Biochemist: The target is Gar1, a putative small nucleolar ribonucleoprotein subunit from Thermococci.

Target sequence: MKRLGRVSHYAKQGFLIIRTNWVPSLNDRVVDKDLTFVGIIKDVFGPVKAPFVAVKPRVKKPESYVGSVLYVDNRNRKKGKETRPKKRRSRRPTPKRRG

Starting antibody Fv, each chain numbered sequentially: VH: EVQLVQSGAEVKKPGSSVKVSCKASGGTFSTYYFSWVRQAPGQGLEWMGAIIAISGYTNYAQKFQGRVTITADESTSTAYMELSSLRSEDTAVYYCARESDGRQDLDYWGQGTLVTVSS VL: NFMLTQPHSVSESPGKTVTISCTRSSGSIGIFGVQWYQQRPGSAPTTVIYDNNERPSGVPDRFSGSIDSSSNSASLTISGLKTEDEADYYCQSEGSRSRIMIFGGGTKLTVL

Modelled complex:
Amino acid sequence: MKRLGRVSHYAKQGFLIIRTNWVPSLNDRVVDKDLTFVGIIKDVFGPVKAPFVAVKPRVKKPESYVGSVLYVDNRNRKKGKETRPKKRRSRRPTPKRRG
Amino acid sequence: EVQLVQSGAEVKKPGSSVKVSCKASGGTFSTYYFSWVRQAPGQGLEWMGAIIAISGYTNYAQKFQGRVTITADESTSTAYMELSSLRSEDTAVYYCARESDGRQDLDYWGQGTLVTVSS
Amino acid sequence: NFMLTQPHSVSESPGKTVTISCTRSSGSIGIFGVQWYQQRPGSAPTTVIYDNNERPSGVPDRFSGSIDSSSNSASLTISGLKTEDEADYYCQSEGSRSRIMIFGGGTKLTVL
């Protein structure tokens, strides 16, 4: 598990919005600290060093997660070799690299 | 640059209330958590609560629940902390601080506001 | 709720290395995360380590953070001690979903 960040709000479009400091992959699974499945990452936007992440919730009361810290469940992340395409702000990332 | 400027020192009597302001400048206000942290003379740091203006979400430390009210005014980019039923042990420096961009720490702090509670 | 326990004070000579511990009473300190702050007299705290082991820009690399999962503790290590490192140091960690930042009691570092 990798910390994504604290939920800032539940947007009108039906997404939980989280500020983070790294670029997760689109469709990454998002869980809470108890490993309850919360939703899936559908967009990453804003500054590269401090992006916002939009999570489409799969829980009955998504607004109750405002103030909670959420995590990416990265057990299923595929290992990319050296191929990392350049990522647009609203698209998925390179996992790692450099810095 | 981001700055947090707090209201000035206050001297209060027991049983009264105090309201401390924290004006943020140099950055976006509504999408950041702002915390209030106090420090009694010669003592450690004690978290009191936080607010994020875009959702109106507040969370208070259990010790202060019922005595503290944290509010925000988006139009002035100002957070407020009001502590009621003051006692001499509430004498402290009160800080506001902003949660950083996706990190877990508080990256910008106000200068602190000394509140002295004496009879 | 949980507690963070720090030694009250530590001291060491210039040029040496000091380690300040922070033990969390419940919940994994590595998962909930730990931050370290330096506070000089009369000043607000400043971050020296965030997210267990990361340094903000401008913090020297002689400051480092680590986690020991077996003792559920974190450590701030300062190598090459300088007299300007003399300050109070606080660890801080997060609680569960309905809360909370908790600070340790603080450690006074004396550089002799």

Structural biologist: All the structures here are modelled, so every effect on binding is a prediction rather than a measurement.

Biochemist: Heavy Tyr33 lies against target Arg6 and hydrogen-bonds to the backbone of Val7 and Gly67, while heavy Gln104 touches target Arg3. What does heavy Tyr33Glu/Gln104Asn do to binding?

Structural biologist: Predicted binding becomes much weaker, and no reliable pose emerges. Losing the aromatic ring may be costly, but the two edits cannot be separated.

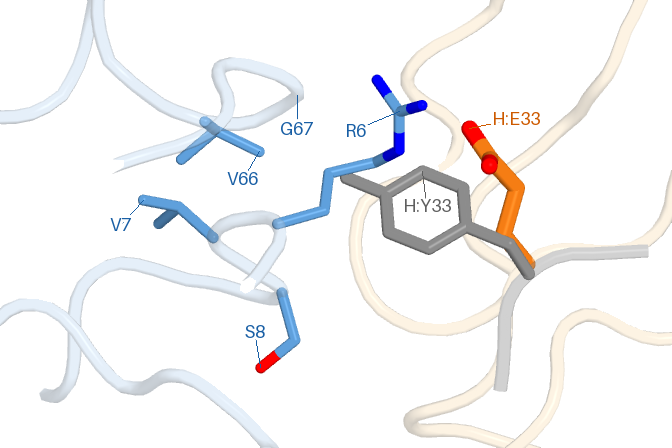
Heavy Tyr33Glu is overlaid on the earlier pose, with the old side chain gray, the new one orange, and target residues including Arg6, Val7 and Gly67 blue. Only one of the repeated predictions is pictured each time, with dashes for its possible hydrogen bonds; the text follows the consensus of the predictions, so the two can differ.

Biochemist: Heavy Gly102 grazes target Arg3, Arg19, Thr20 and Asn21. Is heavy Tyr33Asp/Gly102Glu at least as good as the starting design?

Structural biologist: No, it is predicted to fall far short. Its placement is uncertain, but extra acids apparently do not suffice just because target arginines are nearby.

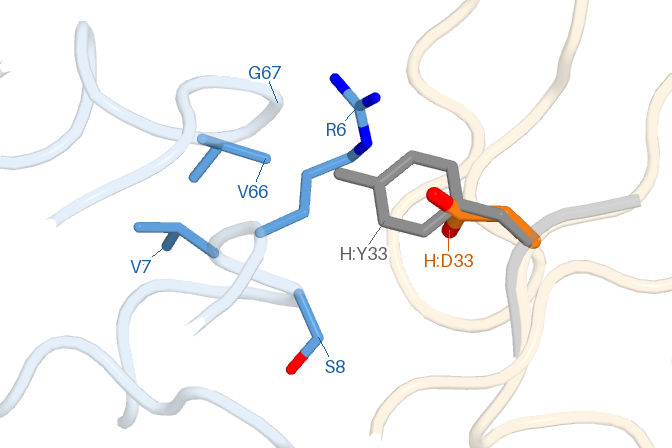
Heavy Tyr33Asp is overlaid near target Arg6, Val7 and Gly67.

Biochemist: Heavy Ile54 rests on target His9. Would you class heavy Ile54Leu as stronger, weaker or unchanged?

Structural biologist: Weaker, by prediction, with no dependable pose. The two side chains are similar in size and hydrophobicity, so the position of the branch probably matters.

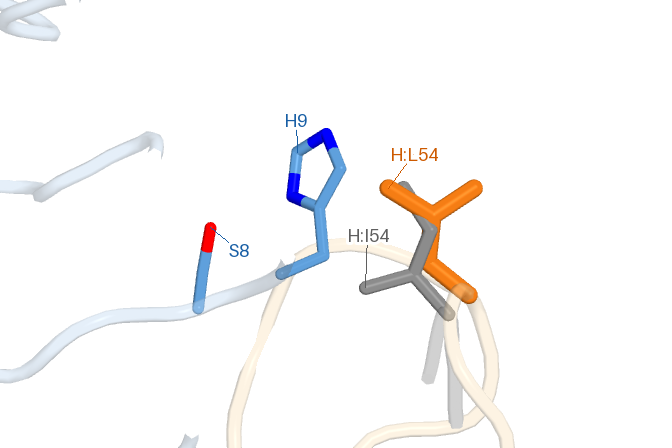
Heavy Ile54Leu is shown beside target Ser8 and His9.

Biochemist: Light Phe32 and Ser96 both contact target Lys33. Is light Phe32Arg/Ser96Pro predicted to strengthen or weaken binding?

Structural biologist: To weaken it greatly. The new contacts are uncertain, though arginine could repel that lysine, and proline could distort the binder's loop.

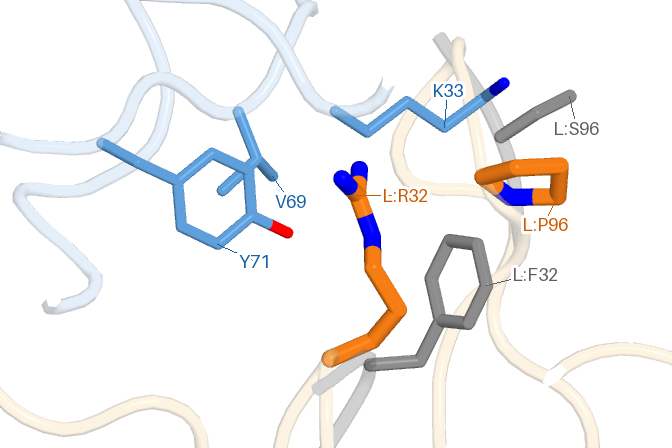
Light Phe32Arg/Ser96Pro is overlaid near target Lys33, Val69 and Tyr71.

Biochemist: Light Glu94 forms salt bridges with target Arg3 and Arg6. What follows from light Glu94Asp together with heavy Gly102Thr?

Structural biologist: Computed binding becomes much weaker, without a trustworthy pose. Aspartate keeps the charge with less reach, and threonine adds bulk where there was no side chain. Neither effect is isolated here.

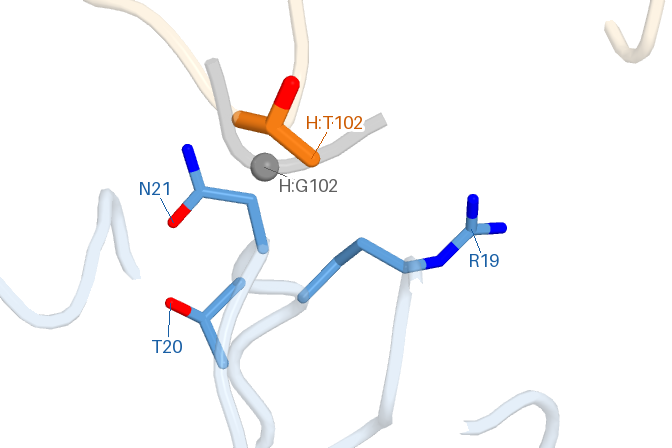
Heavy Gly102Thr is shown with target Arg19, Thr20 and Asn21.

Biochemist: Light Ile31 brushes target Met1 and Tyr71. Does light Ile31Leu/Glu94Arg at least match the starting design?

Structural biologist: No, it falls far below it in the predictions. The pose is unresolved, but putting a positive charge beside two target arginines is a plausible cause.

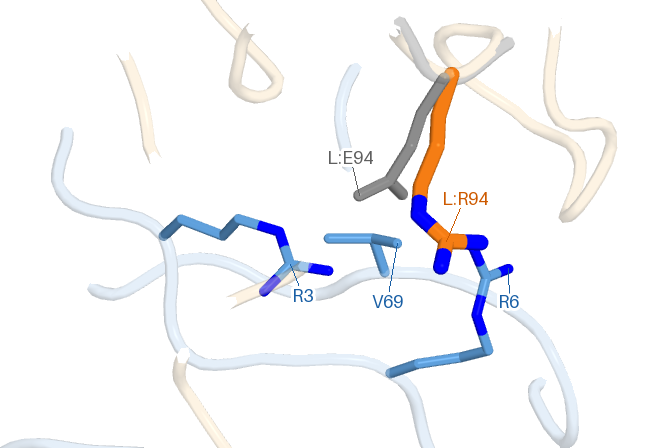
Light Glu94Arg is overlaid near target Arg3, Arg6 and Val69.

Biochemist: Heavy Ile52 sits against target Ser8. Is heavy Ile52Leu stronger, weaker or no different?

Structural biologist: A much weaker predicted binder, with no convincing placement. This spot may need the shape of isoleucine, which branches close to the backbone.

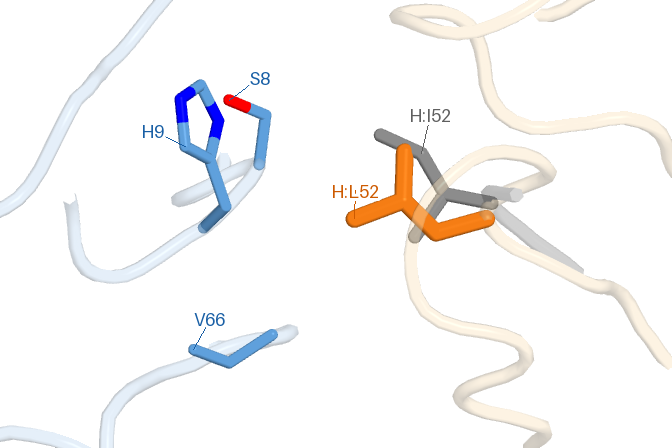
Heavy Ile52Leu is overlaid near target Ser8, His9 and Val66.

Biochemist: Light Arg97 lightly touches target Lys33, Asp34, Tyr65 and Ser68. Should light Arg97Tyr with heavy Gly102His strengthen or weaken binding?

Structural biologist: It is expected to weaken it sharply. No pose is reliable enough to show why, although this is another variant that replaces the small heavy Gly102.

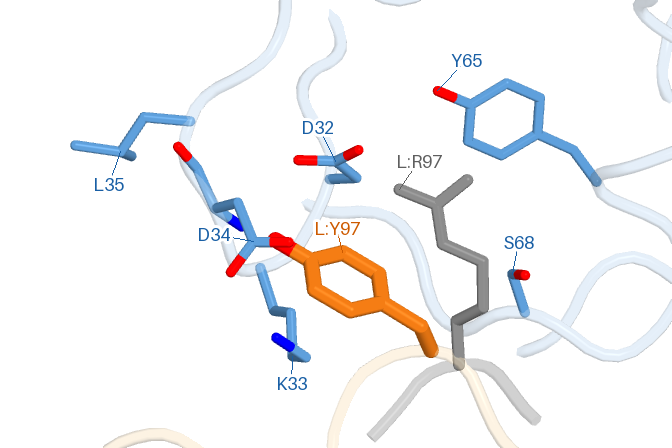
Light Arg97Tyr is overlaid near target Lys33, Asp34, Tyr65 and Ser68.

Biochemist: What happens when that arginine alone changes, in light Arg97Val?

Structural biologist: Predicted binding is about unchanged. Valine makes no lasting target contact, suggesting that the arginine's glancing contacts contribute little. The edit is not kept.

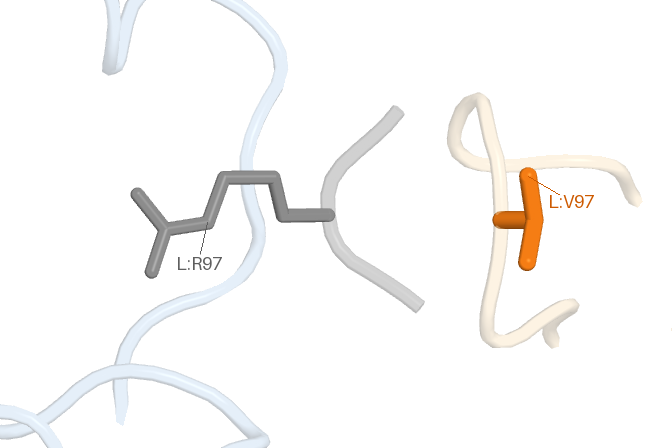
Light Arg97Val is shown with no target residue close enough to draw.

Biochemist: Heavy Gly102Ala adds just a methyl group near target Arg19, Thr20 and Asn21. Is it at least as good as the starting design?

Structural biologist: No, it is predicted to be far worse, and its pose is uncertain. The loop may need glycine's small size or backbone freedom, which would also fit the paired variants carrying glutamate, threonine or histidine there.

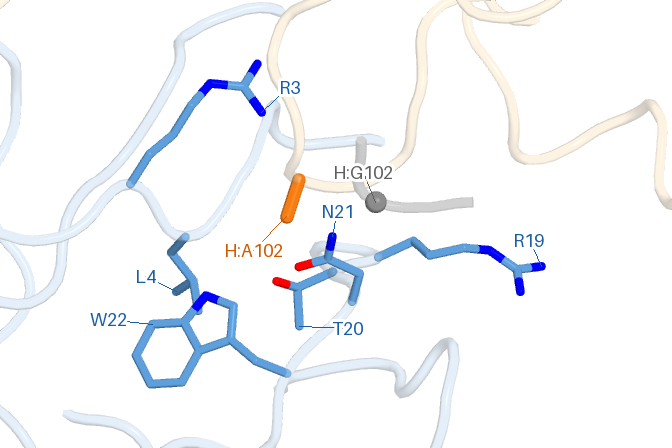
Heavy Gly102Ala is shown among target Arg3, Arg19, Thr20 and Asn21.

Biochemist: Back at the contact with target His9, where does heavy Ile54Gln belong: stronger, weaker or unchanged?

Structural biologist: Much weaker in the predictions, again without a settled pose. Taken with the leucine result, this suggests that both hydrophobicity and shape count here.

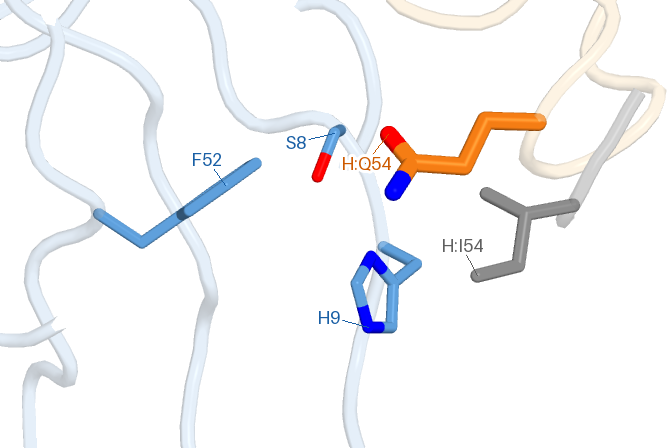
Heavy Ile54Gln is shown with target Ser8, His9 and Phe52.

Biochemist: Light Ser98 has no stable contact with the target. Is light Ser98Gly predicted to strengthen or weaken binding?

Structural biologist: To strengthen it, so this variant becomes the current lead. The glycine backbone hydrogen-bonds to target Arg6. Light Arg97 gains a backbone-to-backbone hydrogen bond with target Val69, light Arg99 bonds to the backbone of target Val66, and heavy Thr31 meets target Phe52. Glycine probably lets the third light-chain loop settle closer to the target.

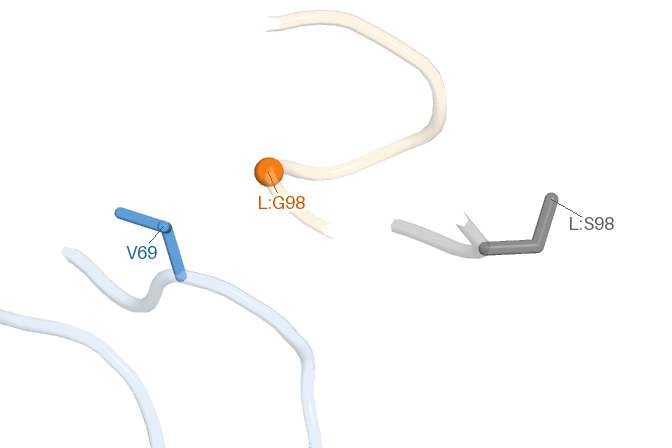
Light Ser98Gly is shown near target Val69.

Biochemist: Heavy Ser100 skims target Arg19, while heavy Asp101 forms a salt bridge with that arginine and touches target Ala50. What does heavy Ser100Pro/Asp101Phe do?

Structural biologist: Predicted binding becomes much stronger, and both edits join the current lead. Phenylalanine lies against target Arg19, Thr20 and Ala50, while proline makes no steady contact. Light Glu94 regains its salt bridge to target Arg6, and heavy Tyr32 leaves target Arg19. Broad ring packing may outweigh the lost salt bridge, and proline may stiffen the loop, but their shares are unknown.

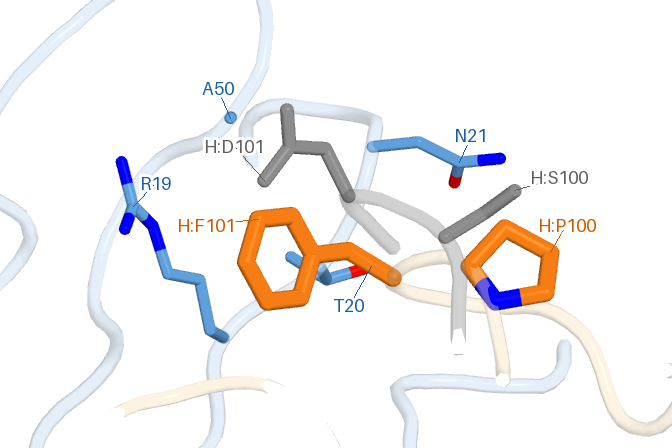
Heavy Ser100Pro/Asp101Phe is shown with target Arg19, Thr20, Asn21 and Ala50.

Biochemist: In the current lead, light Asp51 forms a salt bridge with target Arg3. Does light Asp51Glu at least equal that design?

Structural biologist: Yes, it roughly matches it in predicted binding, but is not carried forward. Glutamate only grazes target Arg3, while light Arg97 gains contact with target Ser68. That salt bridge may therefore be dispensable.

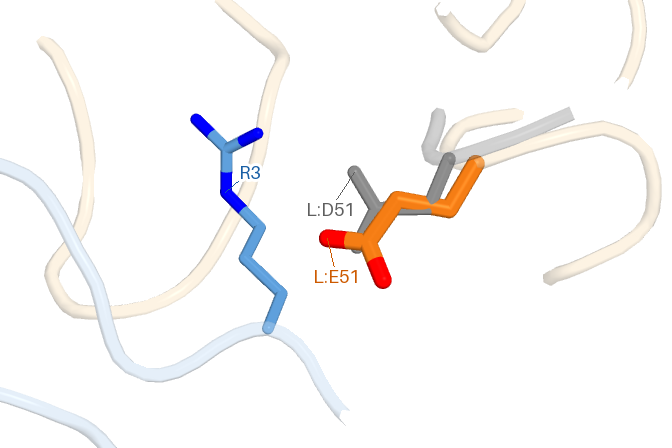
Light Asp51Glu is shown beside target Arg3.

Biochemist: Heavy Tyr33 touches target Arg6 and Gly67 and still bonds to the target backbone, whereas light Ile100 has no steady contact. Is heavy Tyr33Phe with light Ile100Tyr stronger, weaker or unchanged?

Structural biologist: Stronger, by prediction, and both edits enter the current lead. Heavy Phe33 gives up the hydroxyl's hydrogen bonds but nestles against target Arg6, Val7, Ser8 and Gly67. Light Tyr100 both lies against and hydrogen-bonds to target Arg6. The ring at heavy 33 seems to matter more than its hydroxyl, though either edit could supply the gain.

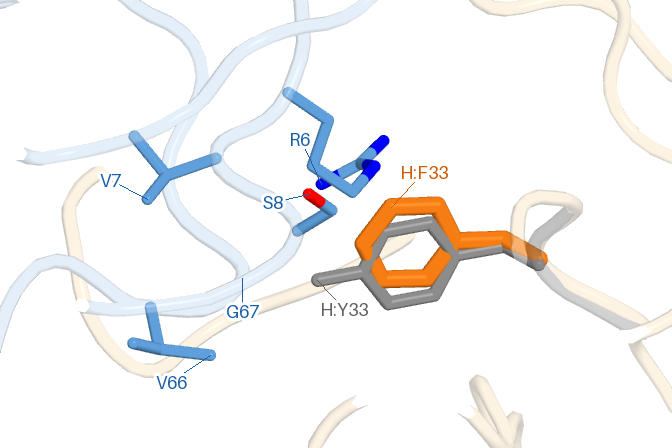
Heavy Tyr33Phe is shown with target Arg6, Val7, Ser8 and Gly67.

Biochemist: Heavy Ile52 still contacts target Ser8. On this background, should heavy Ile52Leu strengthen or weaken binding?

Structural biologist: It is again predicted to weaken it greatly. Leucine still reaches target Ser8, but heavy Thr31, Phe33 and Ile54 lose contact with target Phe52, Val7 and Ser8, respectively. The altered branching seems to unsettle the surrounding fit.

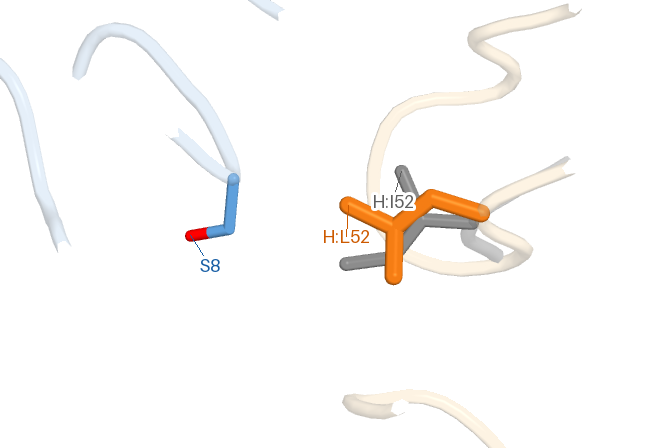
Heavy Ile52Leu is shown beside target Ser8.

Biochemist: Heavy Phe101 covers target Arg19, Thr20 and Ala50, and light Glu94 now pairs with target Arg6 and Lys33. What is the effect of heavy Phe101Pro with light Glu94Asp?

Structural biologist: Computed binding stays about the same, so the current lead stands. Proline touches target Arg19 and Ala50, and its backbone hydrogen-bonds to Asn21, while aspartate holds no steady contact. Heavy Thr28 and Tyr32 pick up target Arg19, and heavy Thr31 meets target Ser8, but heavy Phe33 loses much of its packing. These gains and losses may cancel.

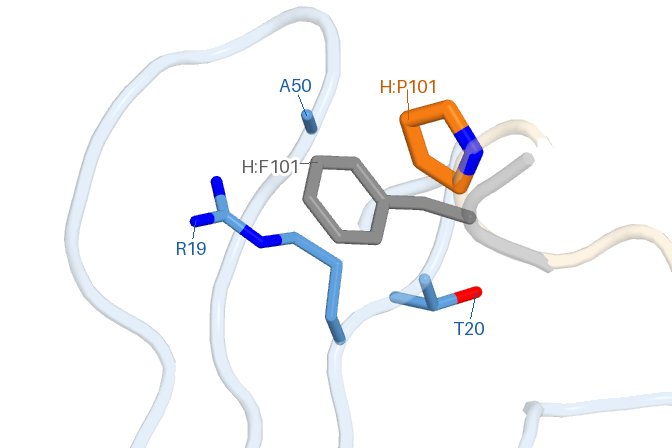
Heavy Phe101Pro is shown with target Arg19, Thr20 and Ala50.

Biochemist: Heavy Tyr57 lies over target Val66 and Gly67, and light Ser96 now has no stable contact. Is heavy Tyr57Lys with light Ser96Asp at least as good as the current lead?

Structural biologist: No, it is predicted to fall far short. Lysine keeps only target Val66, and aspartate finds no steady partner. Heavy Thr31 loses its hydrogen bond to target Arg19, and heavy Phe33 loses target Val7 and Gly67. New contacts from heavy Ile52 to target Arg6 and light Arg97 to target Asp32 apparently cannot compensate. The tyrosine ring may support this patch, although its loss is not isolated.

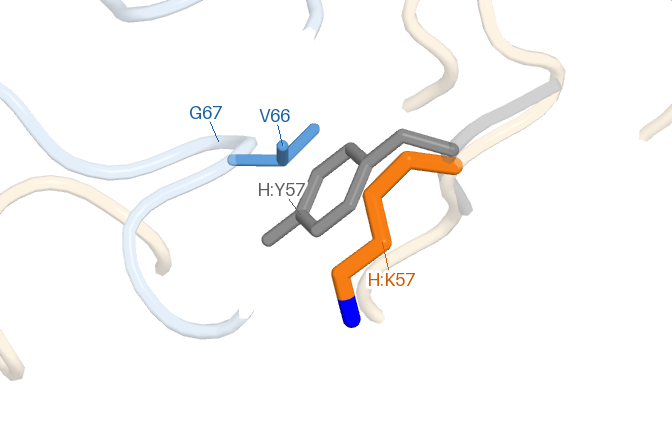
Heavy Tyr57Lys is shown with target Val66 and Gly67.

Biochemist: Which design is best overall?

Structural biologist: The one carrying heavy Tyr33Phe/Ser100Pro/Asp101Phe and light Ser98Gly/Ile100Tyr. It has a confidently modelled interface and is predicted to bind far better than the starting design.

Its sequence: VH: EVQLVQSGAEVKKPGSSVKVSCKASGGTFSTYFFSWVRQAPGQGLEWMGAIIAISGYTNYAQKFQGRVTITADESTSTAYMELSSLRSEDTAVYYCAREPFGRQDLDYWGQGTLVTVSS VL: NFMLTQPHSVSESPGKTVTISCTRSSGSIGIFGVQWYQQRPGSAPTTVIYDNNERPSGVPDRFSGSIDSSSNSASLTISGLKTEDEADYYCQSEGSRGRYMIFGGGTKLTVL

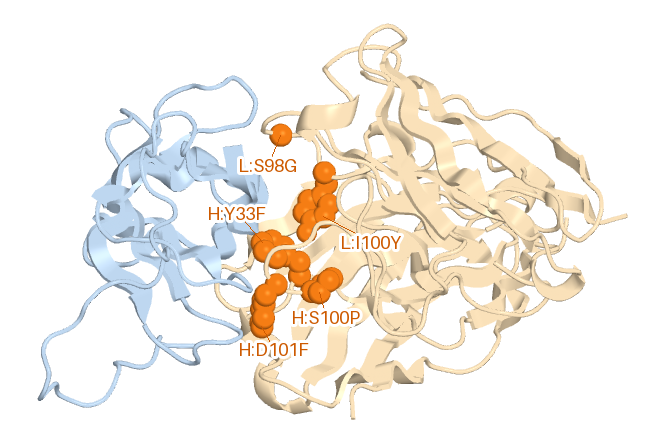
The whole final complex shows the target in pale blue and the binder in pale orange, with side chains that differ from the start as orange spheres.

Biochemist: What does this target want from a binder?

Structural biologist: The predictions favor aromatic packing around the target's arginines, supported by selected acids. Target Arg6 is surrounded by heavy Phe33 and light Tyr100, with salt bridges from heavy Glu99 and light Glu94. Target Arg19 takes nonpolar packing from heavy Phe101, next to Pro100, although proline at 101 is tolerated in one paired variant.

They also favor isoleucine at heavy 52 and 54 against target Ser8 and His9, and glycine at heavy 102 and light 98, probably for close loop fit. With less certainty, they support keeping the rings of heavy Tyr57, over target Val66 and Gly67, and light Phe32, against target Lys33.

The clearest things to avoid are leucine at heavy 52, leucine or glutamine at heavy 54, and even a methyl group at heavy 102. Paired edits also argue against acids at heavy 33 and positive charges at heavy 57, light 32 or light 94.